The starting design was a nanobody (VHH) of 112 residues that had no reliably predicted position on its target, a deazaflavin-dependent oxidoreductase of the nitroreductase family from the Terrabacteria group. All structures and binding outcomes here were predicted in silico, and none was measured.

Target sequence: MPVIELTTIGRKSGQERAVLLTSPLQEGDTLVVVASRGGDDHHPAWYLNLVQNPQVGVVLKGQPKQQMTARVATSAERERMWPTVTATYKGYAGYQSKTDREIPLVLLEPIS

Starting nanobody: EVQLVESGGGLVQAGGSLRLSCVASGITIEDAFLAWYRQPPGNERDWVATIYEGSTDYADSVKGRFTVSRDNAKNTLYLQMNSLEPEDTATYYCWDFFNEIWGQGTLVTVSS

Computed backbone of the complex, before any changes:
């Protein structure tokens, strides 16, 4: 599972906010990340930030920071991806069982 | 709820050794995706080491001197630091990639 540093724009402050995440699924140059927050009932701040401002920065190990467009997976995409996501790390299914919130999948897509 | 608590920091002379601990609660450390980071005074957090399942990885600056390990019975992650240098002076943090949580840190000061 690749490690990424995701930079979002804080929806209240307007300041850059960085978080370290893993990507359990990649489709071409698109990175899929999981807004699980360990099964907490509230969305992670980075998810709320990118819903409001989808232009995000991404750092992969050994690569310079690149800009990407974040997009929340559609219901059909989530249904398709979720089996692979939970096969990569079974704990995501456990996190989903802890909350009534449907844990979103987010696609980080290259701009250029 | 998930918590990570670091300890074992202190003042040590160059060439000395120190073992840091990160005690986890609310997760099973055996299944966790964990890392050690450090923040030198006046600088950003730098990656030190990662452990996931049977795999470990280290920053080039600490390879051969630092060893990450865990004790599943105590639910504790360790960082064994040998041949310490003044440049290793930092606040050391553990990080859980899946739950997206930091510990509060433990300060290591290496004097010449």
């Amino acid at each position: 599972m690749p490690v990424i540093e995701l930079t979002t724009i804080g929806r209240k402050s307007g300041q850059e906010r960085a978080v370290l995440l893993t990507s359990p699924l990649q489709e071409g140059d698109t990175l899929v990340v999981v807004a699980s927050r360990g099964g907490d009932d509230h969305h992670p701040a980075w998810y709320l930030n990118l819903v409001q401002n989808p232009q995000v920065g991404v750092v992969l190990k050994g690569q310079p920071k690149q800009q990407m467009t974040a997009r929340v997976a559609t219901s059909a995409e989530r249904e398709r991806m979720w089996p692979t996501v939970t096969a990569t790390y079974k704990g995501y299914a456990g996190y989903q069982s802890k909350t009534d919130r449907e844990i979103p999948l987010v696609l980080l897509e290259p701009i250029s | 709820e998930v918590q990570l608590v670091e300890s074992g920091g202190g003042l040590v002379q160059a060439g000395g050794s120190l073992r840091l601990s990160c005690v986890a609660s609310g997760i099973t450390i055996e299944d966790a995706f964990l890392a050690w980071y450090r923040q030198p005074p006046g600088n950003e957090r730098d990656w030190v080491a990662t452990i996931y399942e049977g795999s470990t990885d280290y920053a080039d600056s600490v390879k051969g001197r630092f060893t990450v390990s865990r004790d599943n019975a105590k639910n504790t992650l360790y960082l064994q630091m040998n041949s310490l240098e003044p440049e290793d002076t930092a606040t050391y943090y553990c990080w859980d990639f899946f739950n997206e949580i930091w510990g509060q840190g433990t300060l290591v000061t290496v004097s010449s």

Residues are numbered sequentially along each chain, without an antibody numbering scheme. Each round tested a change against the incumbent, the best design up to that point.

## Round 1: F98L

F98L, in the binder's CDR3, was predicted to bind more weakly than the starting design. Leucine kept the position hydrophobic but replaced a flat aromatic ring with a smaller, forked side chain. Neither design settled convincingly on the target, so contacts could not explain the difference.

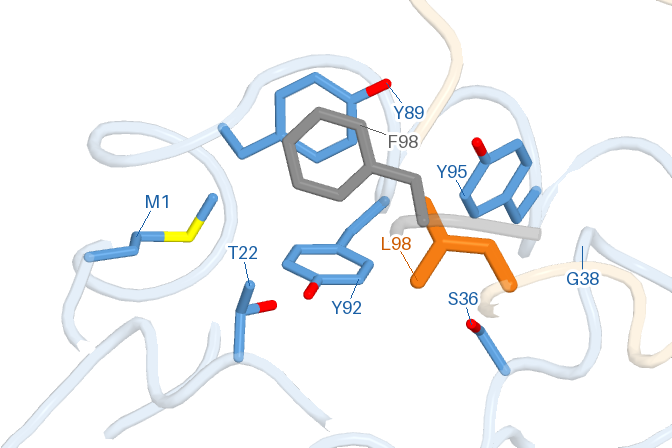
F98L with the old side chain in gray, the new one in orange, and target residues including Tyr89, Tyr92 and Tyr95 in blue. The close-ups each come from a single predicted structure, whose polar contacts are dashed; some don't hold up in repeat predictions, and the text doesn't count them.

## Round 2: F33P

With F33P in CDR1, predicted affinity fell. Proline removed both the aromatic ring and the backbone amide hydrogen, and it may have restricted the shapes open to the loop. The binder's placement was uncertain before and after, and Phe33 stayed.

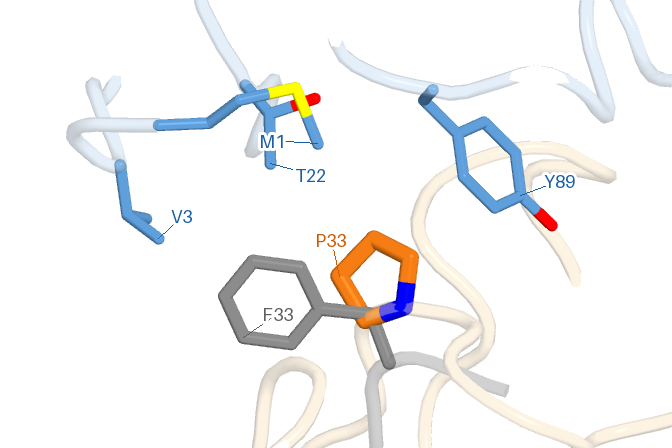
F33P beside target Met1, Val3, Thr22 and Tyr89.

## Round 3: E100I

The CDR3 change E100I underperformed in silico. It exchanged a negatively charged side chain, well suited to water, for a hydrophobic one. Neither version had a dependable binding geometry to show why this mattered, and the starting design remained the incumbent.

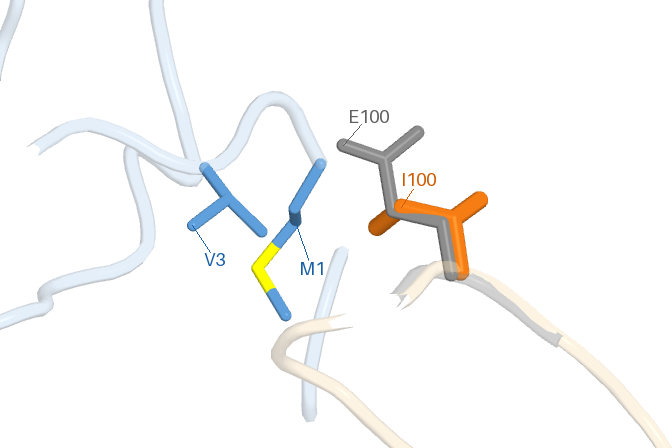
E100I near target Met1 and Val3, with the old binder superimposed on the new pose.

## Round 4: F33W

Predicted binding was weaker when F33W enlarged the aromatic side chain in CDR1. Tryptophan offered more surface to bury but also demanded more room. The nanobody still had no well-defined position, so excess bulk was only a possible cause.

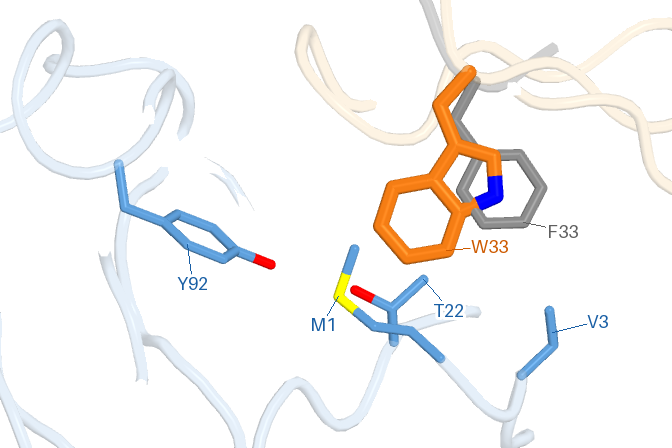
F33W with target Met1, Val3, Thr22 and Tyr92.

## Round 5: F98D

F98D put a short acidic side chain into CDR3, and predicted affinity decreased. A carboxylate is costly to remove from water unless it finds a polar partner, although there were no trustworthy contacts to confirm that explanation here. The change was dropped.

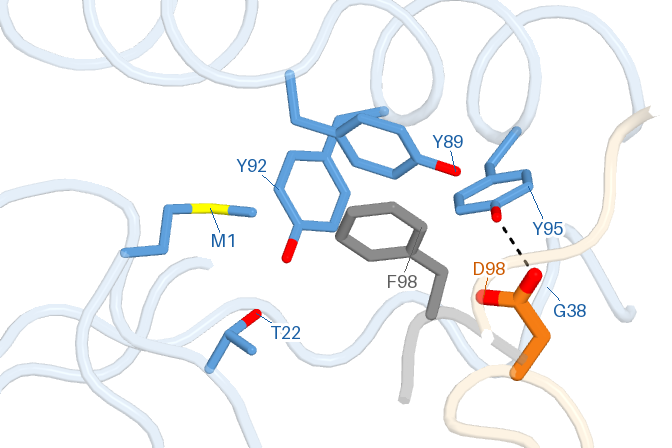
F98D among target residues including Gly38, Tyr89, Tyr92 and Tyr95.

## Round 6: F98I

F98I, at the same CDR3 position, outperformed the starting design in silico and became the incumbent. The nanobody now took up a defined position, with its Ile98 resting against Tyr95 in a target helix.

Leucine has the same atoms as isoleucine and had not helped, so hydrophobicity alone could not account for the gain. Isoleucine branches at the beta carbon, next to the backbone, and that shape may have steadied the loop while presenting a nonpolar surface to the tyrosine ring.

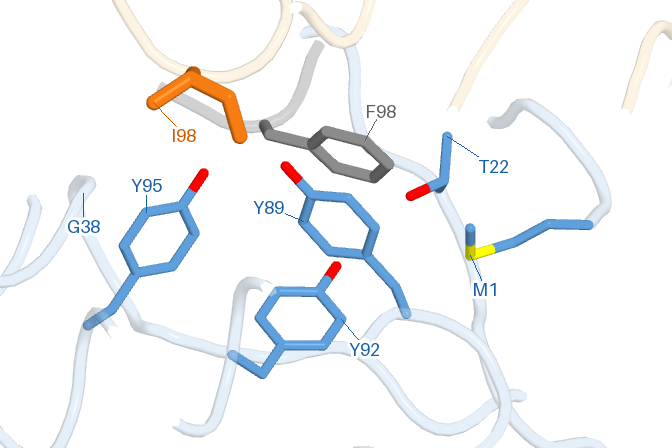
F98I among target residues including Gly38, Tyr89, Tyr92 and Tyr95.

## Round 7: A32G

A32G removed a methyl group from CDR1 and left predicted binding essentially unchanged. Neither alanine nor glycine made a consistent contact with the target, which fitted the neutral result. The incumbent kept Ala32.

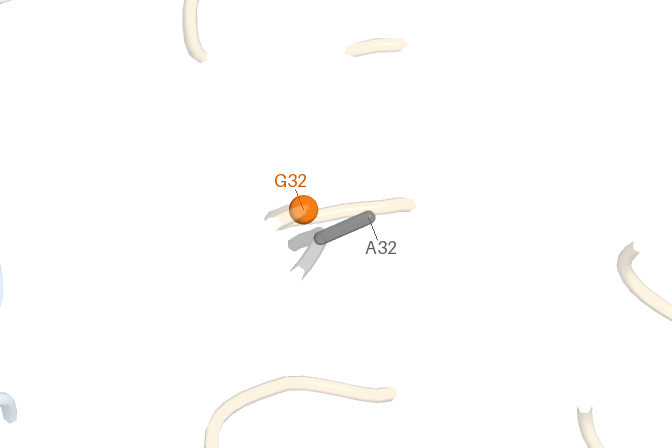
A32G, with no target residue near enough to be drawn.

## Round 8: I98T

Predicted affinity fell sharply with I98T in CDR3. Where isoleucine had leaned on target Tyr95, the threonine variant could no longer be placed reliably. Threonine preserved the beta branch but was smaller and carried a hydroxyl, suggesting that the position needed enough nonpolar surface as well as the branch.

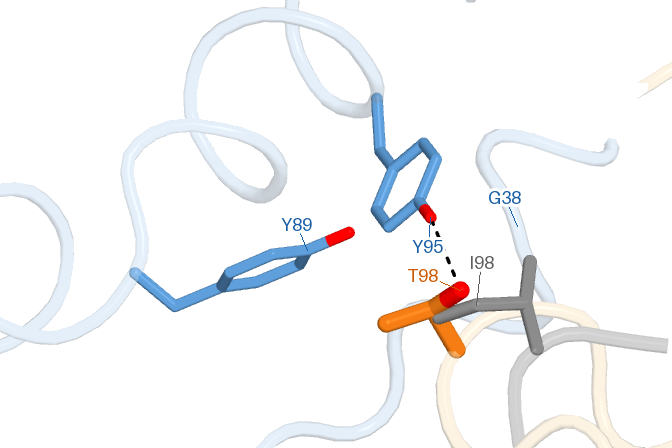
I98T beside target Gly38, Tyr89 and Tyr95.

## Round 9: Y52N

The CDR2 variant Y52N was predicted to bind far more weakly. The binder's Tyr52 had lain against target Met1 and Tyr89, and with asparagine the complex lost its defined arrangement. A short polar amide probably could not replace a broad ring against these largely nonpolar neighbors.

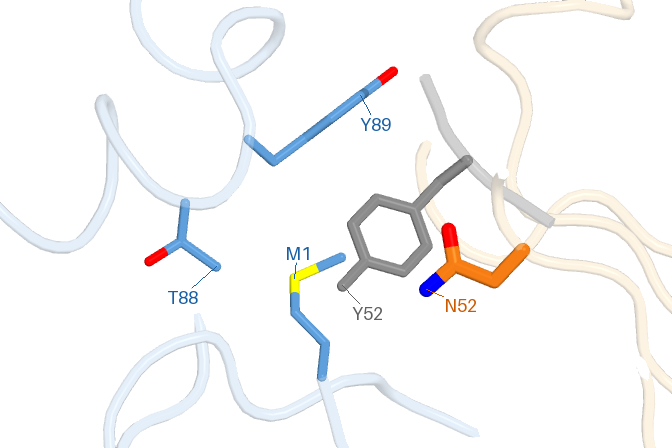
Y52N with target Met1, Thr88 and Tyr89.

## Round 10: F33K

F33K, in CDR1, underperformed by a wide margin in silico. In the incumbent, Phe33 nestled against target Met1, Thr22 and Tyr89, whereas the lysine variant found no clear seat. A flexible, positively charged side chain was likely a poor match for this uncharged patch of side chains.

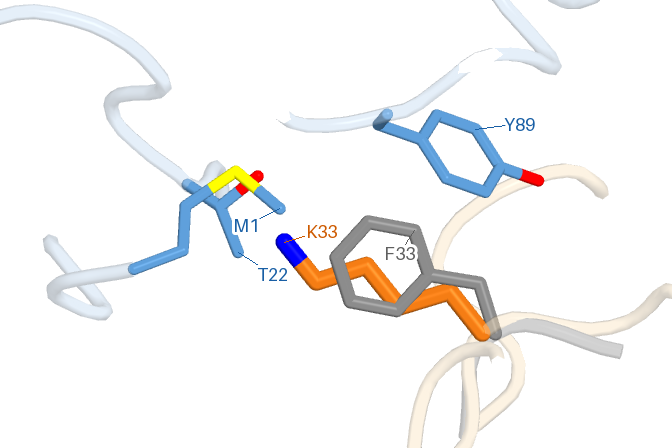
F33K near target Met1, Thr22 and Tyr89, with the variant superimposed on the earlier design's pose.

## Round 11: I98N

With I98N in CDR3, predicted binding was much weaker. The contact with target Tyr95 gave way to an uncertain placement of the whole binder. Asparagine, like threonine, was smaller and more polar than isoleucine, reinforcing the inference that this site favored a hydrophobic side chain of a particular shape.

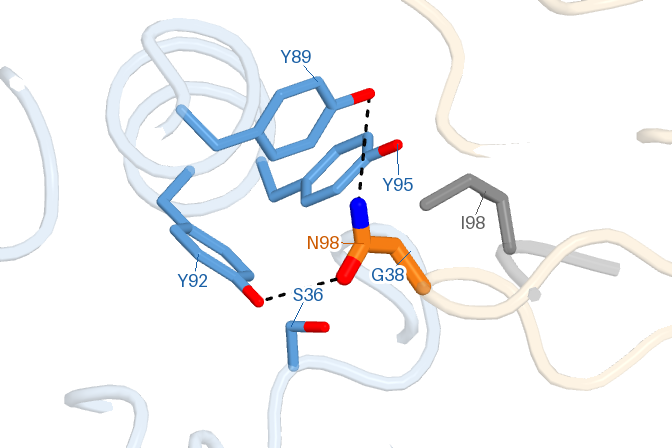
I98N surrounded by target Ser36, Gly38, Tyr89, Tyr92 and Tyr95.

## Round 12: F33I

Predicted affinity rose with F33I in CDR1, making F33I/F98I the incumbent. Ile33 kept phenylalanine's contacts with target Met1 and Tyr89 but gave up the one with Thr22. Nearby, the backbone of binder Asp31 gained a hydrogen bond to target Tyr89.

The more compact side chain may have let CDR1 settle closer to the target. Together with the proline, tryptophan and lysine results, this suggested a preference for a medium-sized hydrophobic residue with an ordinary backbone.

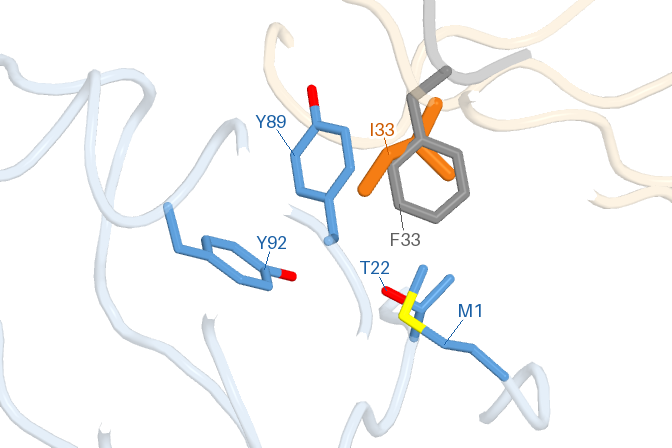
F33I alongside target Met1, Thr22, Tyr89 and Tyr92.

## Round 13: A32G

A32G, now next to Ile33 in CDR1, was predicted to bind more tightly and was carried forward. Alanine and glycine both only grazed target Tyr89, so direct contacts did not explain the gain. Glycine's backbone freedom may have become useful once the neighboring residue had changed. The same change had been neutral in round 7, showing that its value depended on the surrounding sequence.

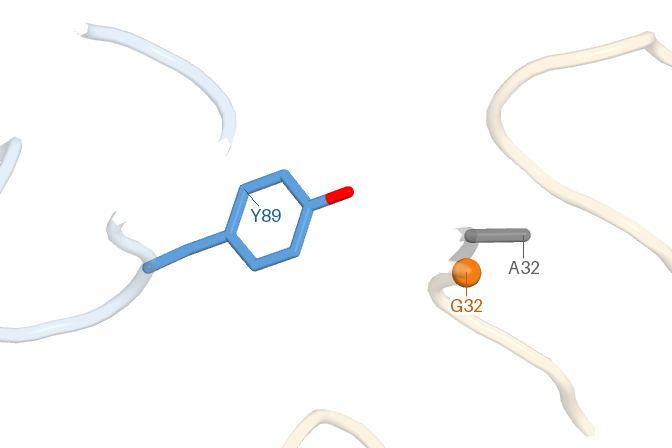
A32G next to target Tyr89.

## Round 14: F97L

F97L, in CDR3, caused a large decrease in predicted affinity. Phe97 had spread across Val3, Leu20, Leu21 and Thr22 on the target's strands. Leucine reached only Val3 and Leu20, and the nanobody sat differently. The broad ring appeared to anchor the binder on this surface in a way that a smaller aliphatic group could not.

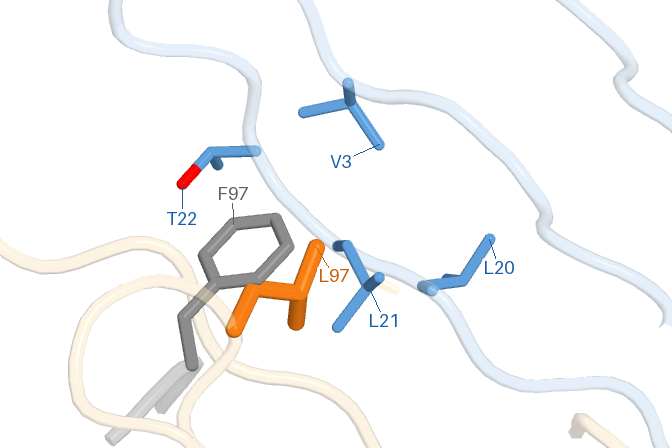
F97L with target Val3, Leu20, Leu21 and Thr22.

## Round 15: E53D

E53D shortened an acidic CDR2 side chain by one methylene group, and predicted affinity increased. Like glutamate, aspartate lay against target Tyr89 and Lys90 and hydrogen bonded to the Lys90 backbone. The difference appeared next door, where binder Tyr52 regained a contact with target Tyr89 seen in an earlier incumbent.

The shorter side chain may have drawn CDR2 closer while holding the same hydrogen bond. Asp53 joined the incumbent.

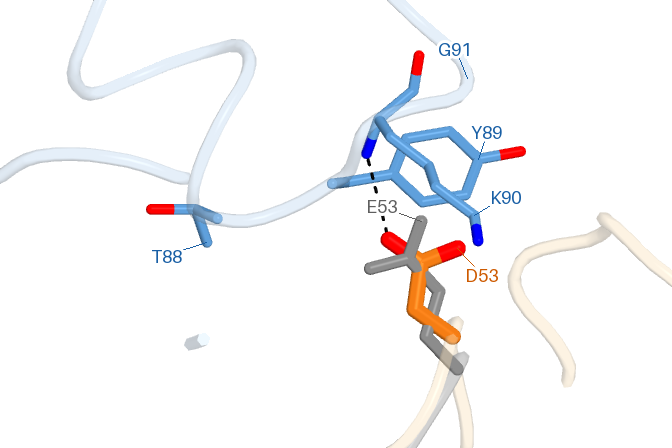
E53D beside target Thr88, Tyr89, Lys90 and Gly91.

## Round 16: Y52S

Y52S, in CDR2, greatly underperformed in silico. Tyr52 had fitted against target Met1, Thr88 and Tyr89 and hydrogen bonded to the Met1 backbone, whereas serine merely brushed Met1. Binder Asp57 also lost its hydrogen bond to that backbone and formed a salt bridge with target Lys61.

The new ion pair evidently did not compensate. As with asparagine, a small polar residue seemed unable to supply tyrosine's reach and packing surface.

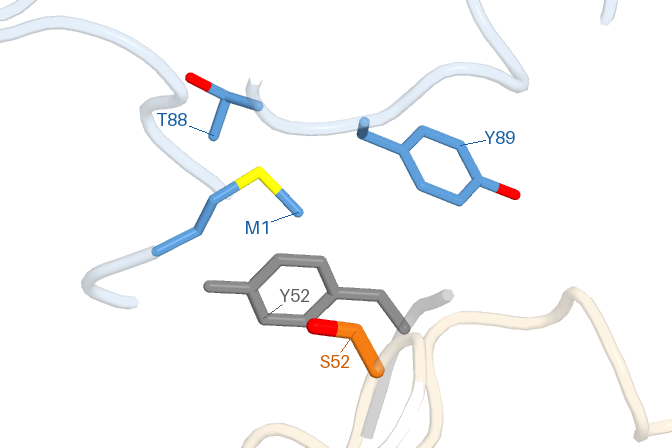
Y52S with target Met1, Thr88 and Tyr89.

## Round 17: D57Y

Predicted binding was far weaker with D57Y in CDR2. Asp57 had hydrogen bonded to the backbone of target Met1, and the tyrosine variant had no dependable position on the target. The bulky ring probably could not reproduce the small carboxylate's interaction, so Asp57 stayed.

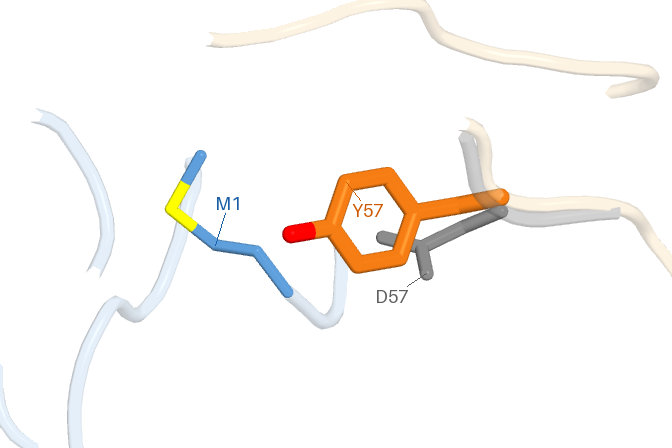
D57Y near target Met1, with the variant superimposed on the earlier design's pose.

## The final design and what the target favored

The best design was A32G/F33I/E53D/F98I. It was predicted to bind far more tightly than the starting nanobody, with a confidently modelled interface.

Final nanobody: EVQLVESGGGLVQAGGSLRLSCVASGITIEDGILAWYRQPPGNERDWVATIYDGSTDYADSVKGRFTVSRDNAKNTLYLQMNSLEPEDTATYYCWDFINEIWGQGTLVTVSS

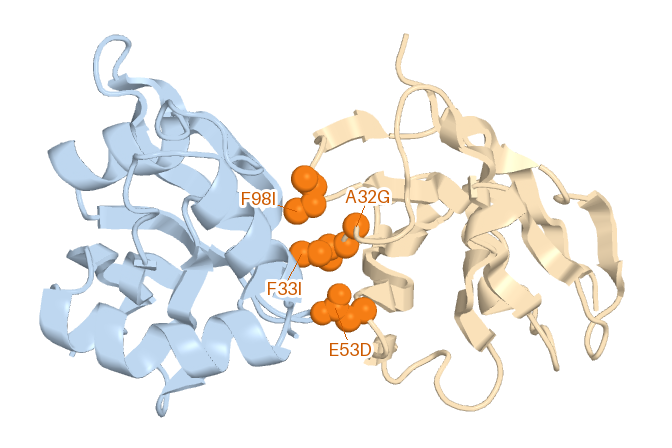
The final complex, with the target in pale blue, the binder in pale orange and the side chains that differ from the start as orange spheres.

The predictions favored a largely hydrophobic interface supported by hydrogen bonds involving backbone atoms. On the target's strands, they favored the ring of binder Phe97 across Val3 and Leu20 to Thr22. Binder Tyr37, Trp95 and Trp102 also met target Leu20, and binder Trp47 met Val3, although those positions were never varied.

Around target Met1, Tyr89 and Tyr95, the preference was for isoleucine at binder positions 33 and 98 and tyrosine at 52. Short acidic side chains at binder positions 53 and 57 engaged the backbones of target Lys90 and Met1, respectively. In CDR1, the Asp31 backbone bonded to target Tyr89, and Gly32 helped once Ile33 was present.

The predictions argued against small polar residues at binder positions 52 and 98, proline, lysine or tryptophan at 33, leucine at 97 and tyrosine at 57. Even among hydrophobic residues they favored a specific shape at each site: a flat ring at 97, and a compact, beta-branched side chain at 33 and 98.